# Designing a nanobody against a bacterial CBS domain protein

The target is a bacterial CBS domain-containing protein, and the sequence used here may be just one domain of it.

Target sequence: MKVQHILNTKGTRVVTIPAHQSVRAALVLFVEHNIGSLVVVDENDRPIGLLSERNLIRAAVANEDLFSQPVDALMTQEMIIGAPDADIKAIAHTMTEKRTRHVLVMEDGQLAGIISIGDVVKAQRDRYQGEVYTLETMLLSQEA

Starting nanobody (VHH): EVQLVESGGGLVQAGGSLRLSCVASGITIEDHNLAWYRQPPGNERDWVATIANGYISYADSVKGRFTVSRDNAKNTLYLQMNSLEPEDTATYYCWDNNADIWGQGTLVTVSS

Backbone model:
Amino acid sequence: MKVQHILNTKGTRVVTIPAHQSVRAALVLFVEHNIGSLVVVDENDRPIGLLSERNLIRAAVANEDLFSQPVDALMTQEMIIGAPDADIKAIAHTMTEKRTRHVLVMEDGQLAGIISIGDVVKAQRDRYQGEVYTLETMLLSQEA
Amino acid sequence: EVQLVESGGGLVQAGGSLRLSCVASGITIEDHNLAWYRQPPGNERDWVATIANGYISYADSVKGRFTVSRDNAKNTLYLQMNSLEPEDTATYYCWDNNADIWGQGTLVTVSS
Repeated sequence: MKVQHILNTKGTRVVTIPAHQSVRAALVLFVEHNIGSLVVVDENDRPIGLLSERNLIRAAVANEDLFSQPVDALMTQEMIIGAPDADIKAIAHTMTEKRTRHVLVMEDGQLAGIISIGDVVKAQRDRYQGEVYTLETMLLSQEA
Repeated sequence: EVQLVESGGGLVQAGGSLRLSCVASGITIEDHNLAWYRQPPGNERDWVATIANGYISYADSVKGRFTVSRDNAKNTLYLQMNSLEPEDTATYYCWDNNADIWGQGTLVTVSS
């Protein structure tokens, strides 16, 4: 199973936010798009980092005025760069090894998408359920 | 054993300059996202500047006057502060976003 399969299921739309935008603007995007992470871009739309709900929760402990801060103050660069043809099992292994929760998917130097560890887990679970269903169907057809 | 230690604060007249240092021990900061924050007396901690790989940004209030940099060989983050104003009076903290660690702070007092 390839990363492209997750992008096909999830959609290829990537939600980005400019580096200078506020944390409040980021929270609006999280809610509007029902997502937990954003790709932070510079003035040339180049990906420079990642902002996640997890980053914001961590920052809120020490920052009383969190919402007015720019997203580039709180973004991370701790992410895996992956290609659409990368194998999901290899990606899952690398995410666990590097303790990262997101993959920035790049194709030909351009941002193709973002996937989370939850997306990876869901794809693996759906694959196993499909394999079980196929085996069950084969067994039932033998009874006929 | 992992810590960040700021130094270089002190009393300076308006228009003056200071350079703050933040020395990391127990970790390597080379590829980390690092930041300077400041806490004015009786106020909340405010973001000042961020340095990451391939990216640097500043709060509007310090842009053009302050410069953030790092020396990977010395495992040290710097803040060069020029054209200091009384409003820059604060305790300055360094923060390692990757390790989620704050320094103890260094006091900067700018007199008019």

The site runs from the helix carrying the target's Arg58 and Ala62, through a short helical turn at Asp72 to Leu74, and into the loop from Met75 to Glu78. The nanobody meets it with all three CDRs and several framework residues. Numbering is sequential along each chain and follows no antibody scheme.

All structures and effects described here are computer predictions, with no binding measurements behind them. Each design is made from, and compared with, the best one so far, which I call the template.

## CDR1 and CDR2 along the Met75 loop

The first design is Asn33→Leu in CDR1, where the asparagine hydrogen-bonds to the backbone of the target's Met75. Predicted affinity is much lower, and the nanobody has no reliable placement on the target. Leucine is similar in size but cannot form that bond, so the amide probably matters.

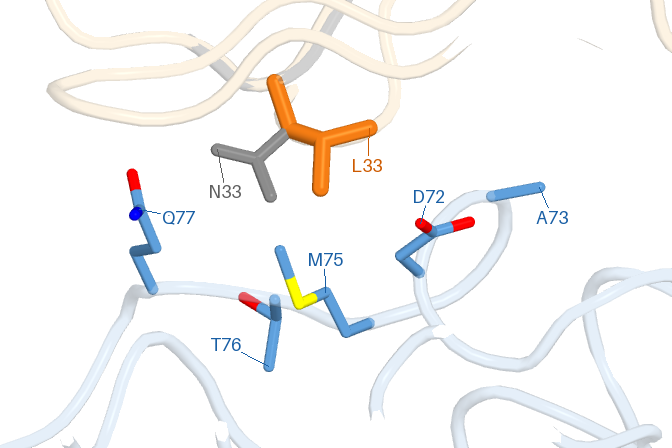
Asn33→Leu near the target's Asp72, Ala73 and Met75, with the old side chain gray, the new one orange and target residues blue. Dashes in these pictures mark polar contacts in a single prediction; a bond that most other predictions lack is treated as absent in the text.

Next, Ala52→Leu and Gly54→Asp go into CDR2 together. Ala52 only grazes the target's Gln77, and Gly54 makes no lasting contact. Predicted affinity is higher, and this becomes the template.

Leu52 now lies against the target's Met75, Thr76 and Gln77, while Asp54 has no consistent partner. The binder's Asn33 adds hydrogen bonds to the backbone of Asp72 and Ala73, its Asn53 trades a backbone bond to Gln77 for a side-chain one, and its Tyr55 loses touch with Ala19. Leucine covering more of the loop is a plausible explanation, but neither substitution is tested alone.

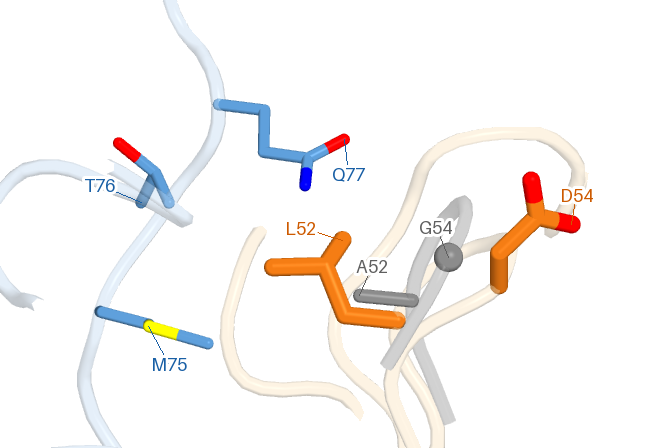
Ala52→Leu and Gly54→Asp, with the target's Met75, Thr76 and Gln77.

## CDR3 at Leu74, and the outer part of CDR1

In CDR3, Asn97 rests on the target's Leu74 and hydrogen-bonds to its backbone. With Asn97→Ile, predicted affinity is far lower and no binding mode stands out. A leucine neighbor might seem to invite a hydrophobic residue, but isoleucine gives up the polar group and adds branching near the main chain, and either could be costly.

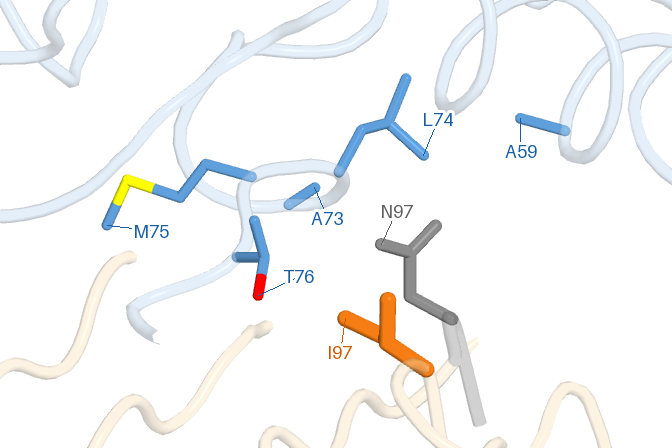
Asn97→Ile beside the target's Ala73, Leu74 and Met75.

Asp31→Asn removes a negative charge from a CDR1 residue that has no regular contact with the target. The result is a much lower predicted affinity, with the docking left uncertain. The contacts do not explain this.

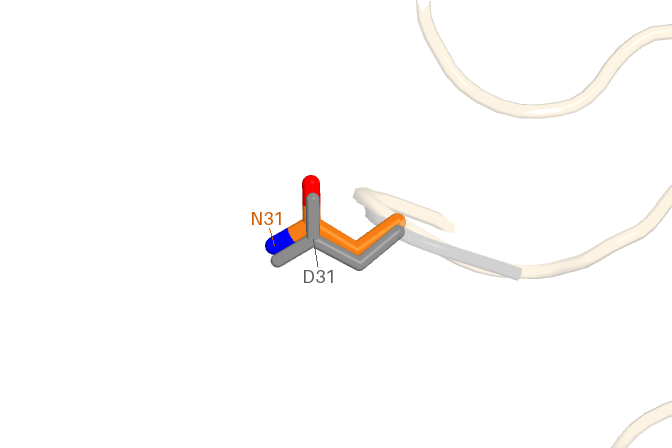
Asp31→Asn, with no target residue near enough to be drawn.

## Positions 33 and 52, facing Asp72 to Gln77

Asn33→Arg is paired with Leu52→Gly. In the template, Asn33 bonds to the backbone of the target's Asp72, Ala73 and Met75, and Leu52 covers Met75 to Gln77. Predicted affinity is far lower, and the complex is poorly defined. Arginine may be too long to reproduce the bonds, and glycine has no side chain to pack, so either could be responsible.

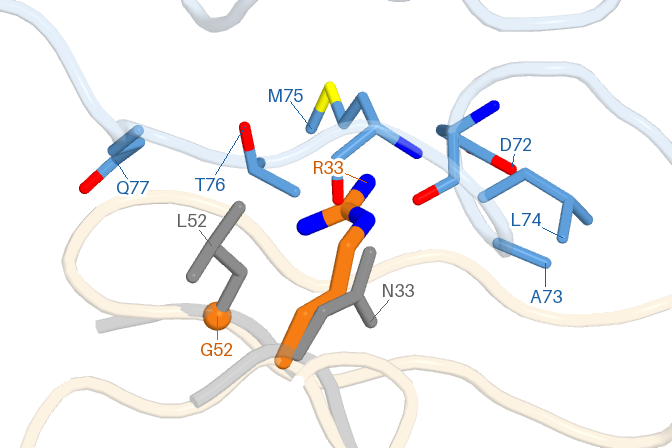
Asn33→Arg and Leu52→Gly beside the target's Asp72 to Gln77.

Asn33→Gly with Leu52→Tyr changes the same backbone-binding amide and the same loop contact. Here too, predicted affinity is much lower, without a dependable pose. Glycine cannot supply side-chain hydrogen bonds, and tyrosine may crowd the loop, though their effects cannot be separated.

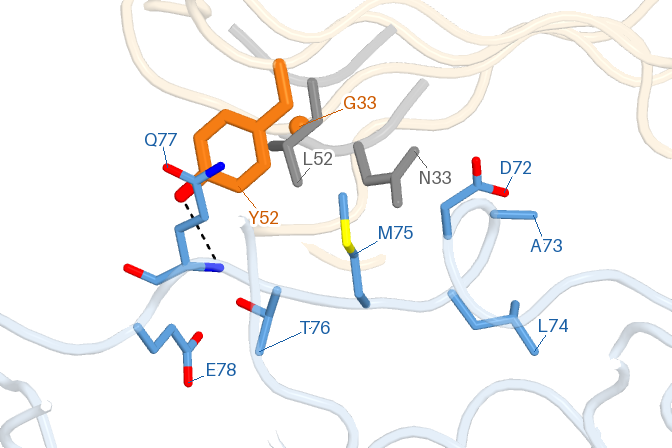
Asn33→Gly and Leu52→Tyr, with the target's Asp72 to Glu78.

Leu52→Trp alters only the side chain lying on the target's Met75, Thr76 and Gln77. On its own it gives a far lower predicted affinity, and the nanobody no longer settles in a definite position. Since alanine and leucine both allow a defined complex, the space probably cannot take a large, rigid ring.

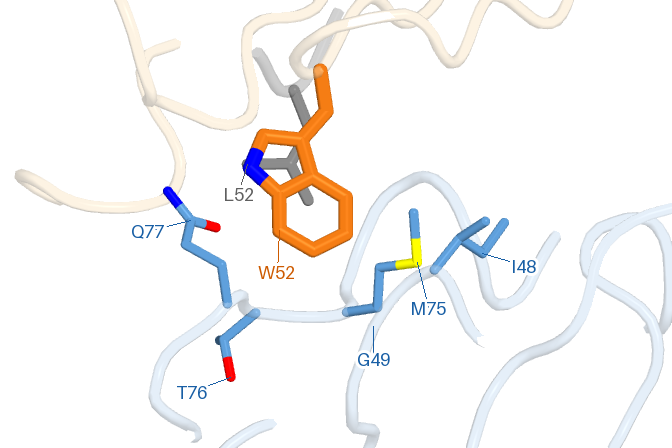
Leu52→Trp near the target's Ile48, Met75, Thr76 and Gln77.

The next design combines Asn33→Lys, at the backbone-binding position, with Ser57→Tyr, where the serine hydrogen-bonds to the target's Asp72. Predicted affinity is much lower, and no trustworthy arrangement emerges. Lysine might look like a partner for Asp72, but its long chain is probably a poor substitute for a compact amide. The tyrosine's bulk could also contribute.

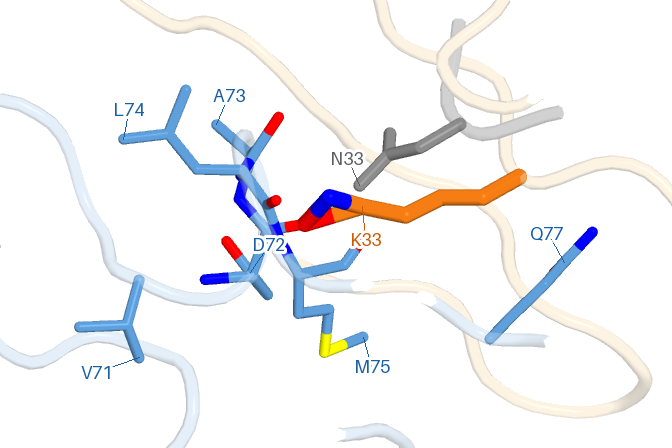
Asn33→Lys beside the target's Asp72, Ala73 and Met75.

Asn33→Trp replaces that amide again, this time with Asn98→Arg in CDR3, where the asparagine only brushes the target's Glu78. The pair has a far lower predicted affinity and an unresolved binding mode. Arginine could in principle pair with Glu78, but tryptophan likely disrupts the backbone bonds at position 33, so this says little about Arg98 alone.

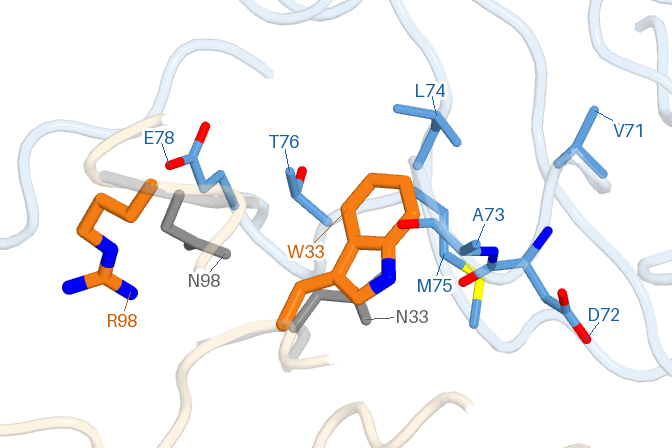
Asn33→Trp and Asn98→Arg, with the target's Asp72 to Thr76 and Glu78.

## The Arg58 helix and the Asp72 to Met75 stretch

Asp100 in CDR3 lies against the target's Arg58 and forms a salt bridge with it. Asp100→Glu keeps the charge and adds a methylene. Predicted affinity is higher, and the substitution joins the template.

Glu100 makes the same kinds of contact with Arg58, and the additions appear elsewhere. The binder's Tyr37 hydrogen-bonds to the target's Asn63, its Trp95 packs against that same residue, and its Asn98 hydrogen-bonds to Glu78. The longer side chain may hold the salt bridge while letting the rest of the nanobody seat better.

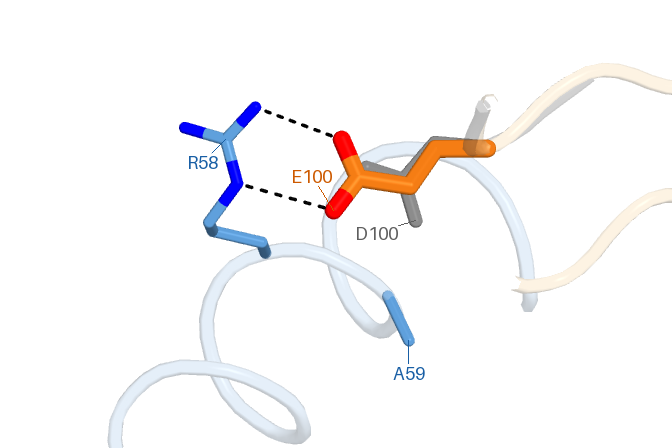
Asp100→Glu next to the target's Arg58 and Ala59.

Asn33→Tyr and Asn97→Met replace both asparagines that bond to the target's backbone, the first at Asp72, Ala73 and Met75, the second at Leu74. Predicted affinity is much lower, with no credible pose. Neither replacement has an amide, which fits the earlier single substitutions at both positions, although their shares here are unknown.

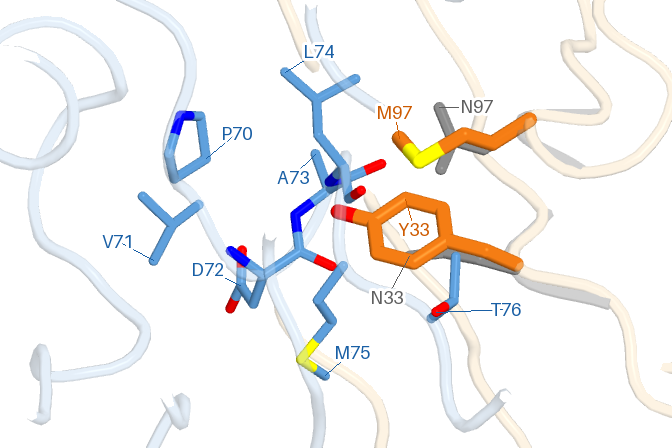
Asn33→Tyr and Asn97→Met along the target's Asp72 to Met75.

Tyr55→Phe comes with Glu100→Arg. Tyr55 packs against the target's Ile48, Asp72 and Met75 and hydrogen-bonds to Asp72, while Glu100 pairs with Arg58. This design's predicted affinity is far lower, and its placement is unreliable. Phenylalanine lacks the hydroxyl, and arginine puts a positive charge opposite Arg58. Either change, or both, could account for the loss.

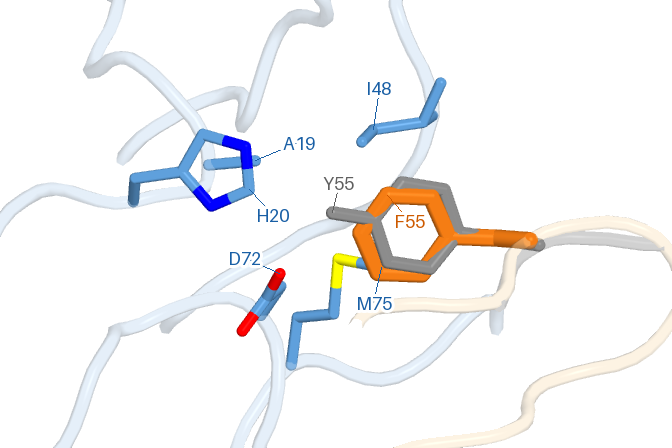
Tyr55→Phe near the target's Ile48, Asp72 and Met75.

Asn97→Trp changes the contact with the target's Leu74, while Glu100→Asp shortens the partner of Arg58. Predicted affinity is again much lower, and the complex loses its definition. The previous template differs from this design only at position 97 and docks with Asp100, so tryptophan is the likely main cause, perhaps through its bulk and the lost backbone bond.

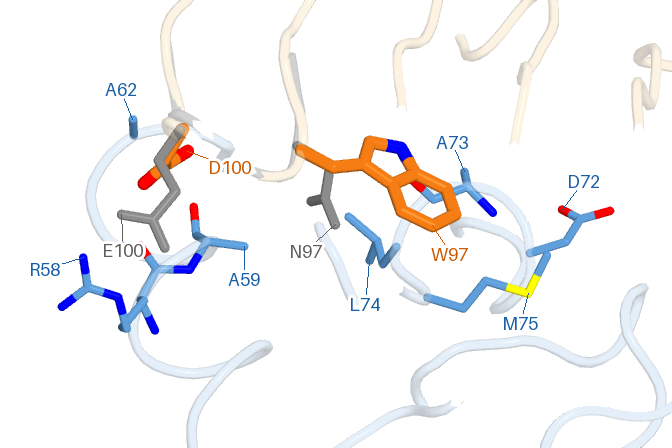
Asn97→Trp and Glu100→Asp, with the target's Arg58, Ala62 and Leu74.

## The edge of CDR1, and CDR2 around Asp72

Ile29→Leu changes a CDR1 residue with no persistent target contact. Predicted affinity is about the same, and the template keeps isoleucine. Leucine also stays clear of the target, so exchanging these similar side chains probably leaves the interface undisturbed.

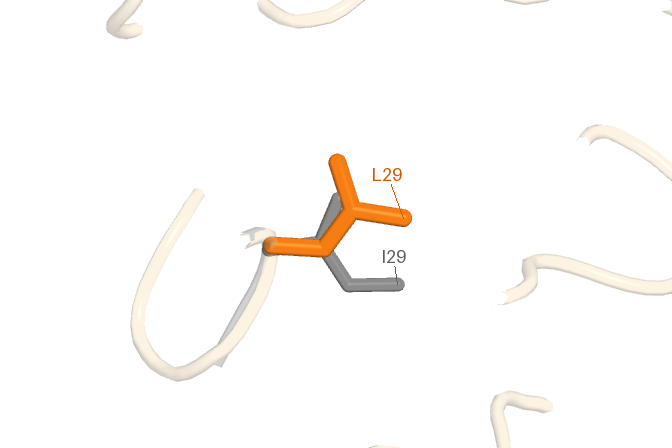
Ile29→Leu, with no target residue within drawing distance.

Tyr55→Asn replaces the ring that sits on the target's Ile48, Asp72 and Met75 and bonds to Asp72. This gives a far lower predicted affinity and no convincing docked structure. Asparagine can form hydrogen bonds, but it probably lacks both the reach and the packing surface of tyrosine.

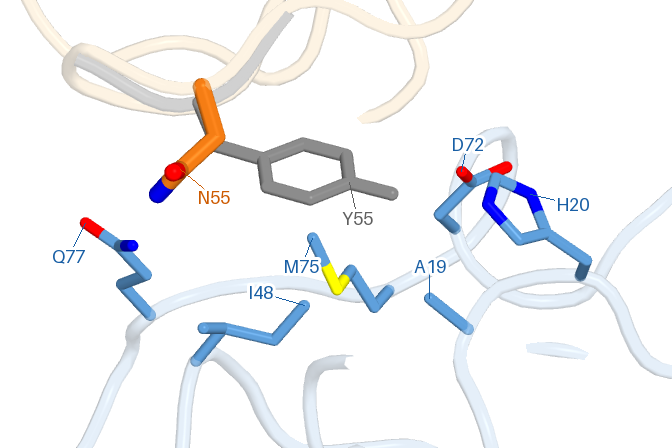
Tyr55→Asn beside the target's Ile48, Asp72 and Met75.

Ser57→Gly removes a neighboring hydroxyl that also bonds to the target's Asp72. Predicted affinity is essentially unchanged, so serine stays in the template. Glycine makes only faint contact with Asp72, which suggests that the serine's bond contributes little.

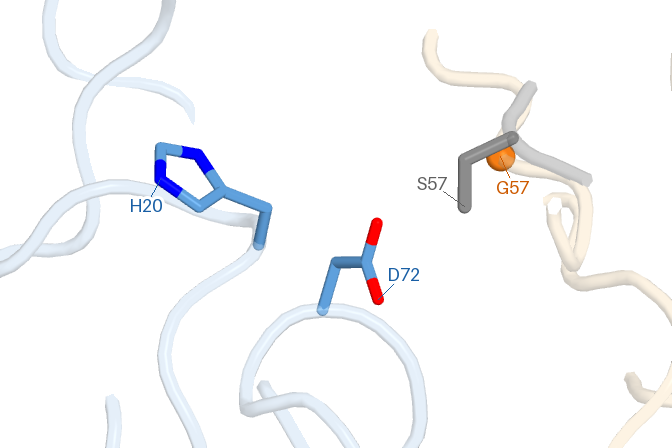
Ser57→Gly near the target's His20 and Asp72.

## What this target wants from a binder

The best design carries Ala52→Leu, Gly54→Asp and Asp100→Glu. Its predicted affinity is much higher than that of the starting nanobody, and its interface is modelled with confidence.

Final sequence: EVQLVESGGGLVQAGGSLRLSCVASGITIEDHNLAWYRQPPGNERDWVATILNDYISYADSVKGRFTVSRDNAKNTLYLQMNSLEPEDTATYYCWDNNAEIWGQGTLVTVSS

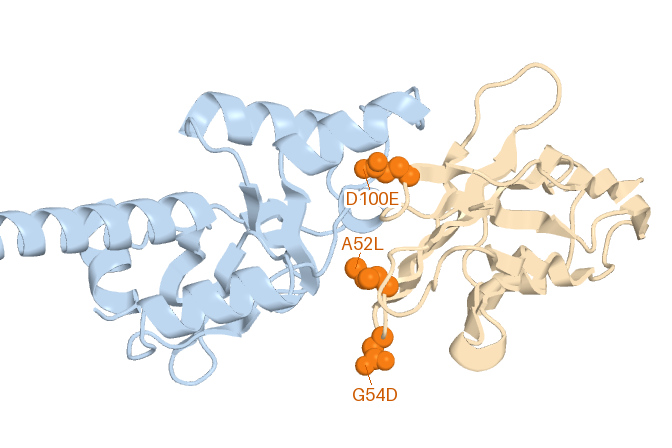
The final complex, with the target pale blue, the nanobody pale orange and the side chains that differ from the start shown as orange spheres.

The predictions favor compact amides against the target's exposed backbone from Asp72 to Met75, supplied by the binder's Asn33 and Asn97. Every design that replaces either one fares far worse, though many carry a second substitution.

In CDR2, they favor a medium aliphatic side chain at position 52 to cover Met75 to Gln77, bearing in mind that Leu52 arrives together with Asp54. Position 55 suits tyrosine, which packs on Ile48 and Met75 while bonding to Asp72. In CDR3, position 100 suits an acid opposite Arg58, with glutamate ahead of aspartate. The framework's Tyr37, Trp47, Trp95 and Trp102 complete the interface from the target's Ala62 to Ala73, but are never varied.

Leucine at 29 and glycine at 57 are tolerated without gain. The predictions argue against hydrophobic or bulky replacements at 33 and 97, tryptophan at 52, a short polar residue at 55 and, less directly, a positive charge facing Arg58. They also favor keeping Asp31, even though it has no steady contact with the target.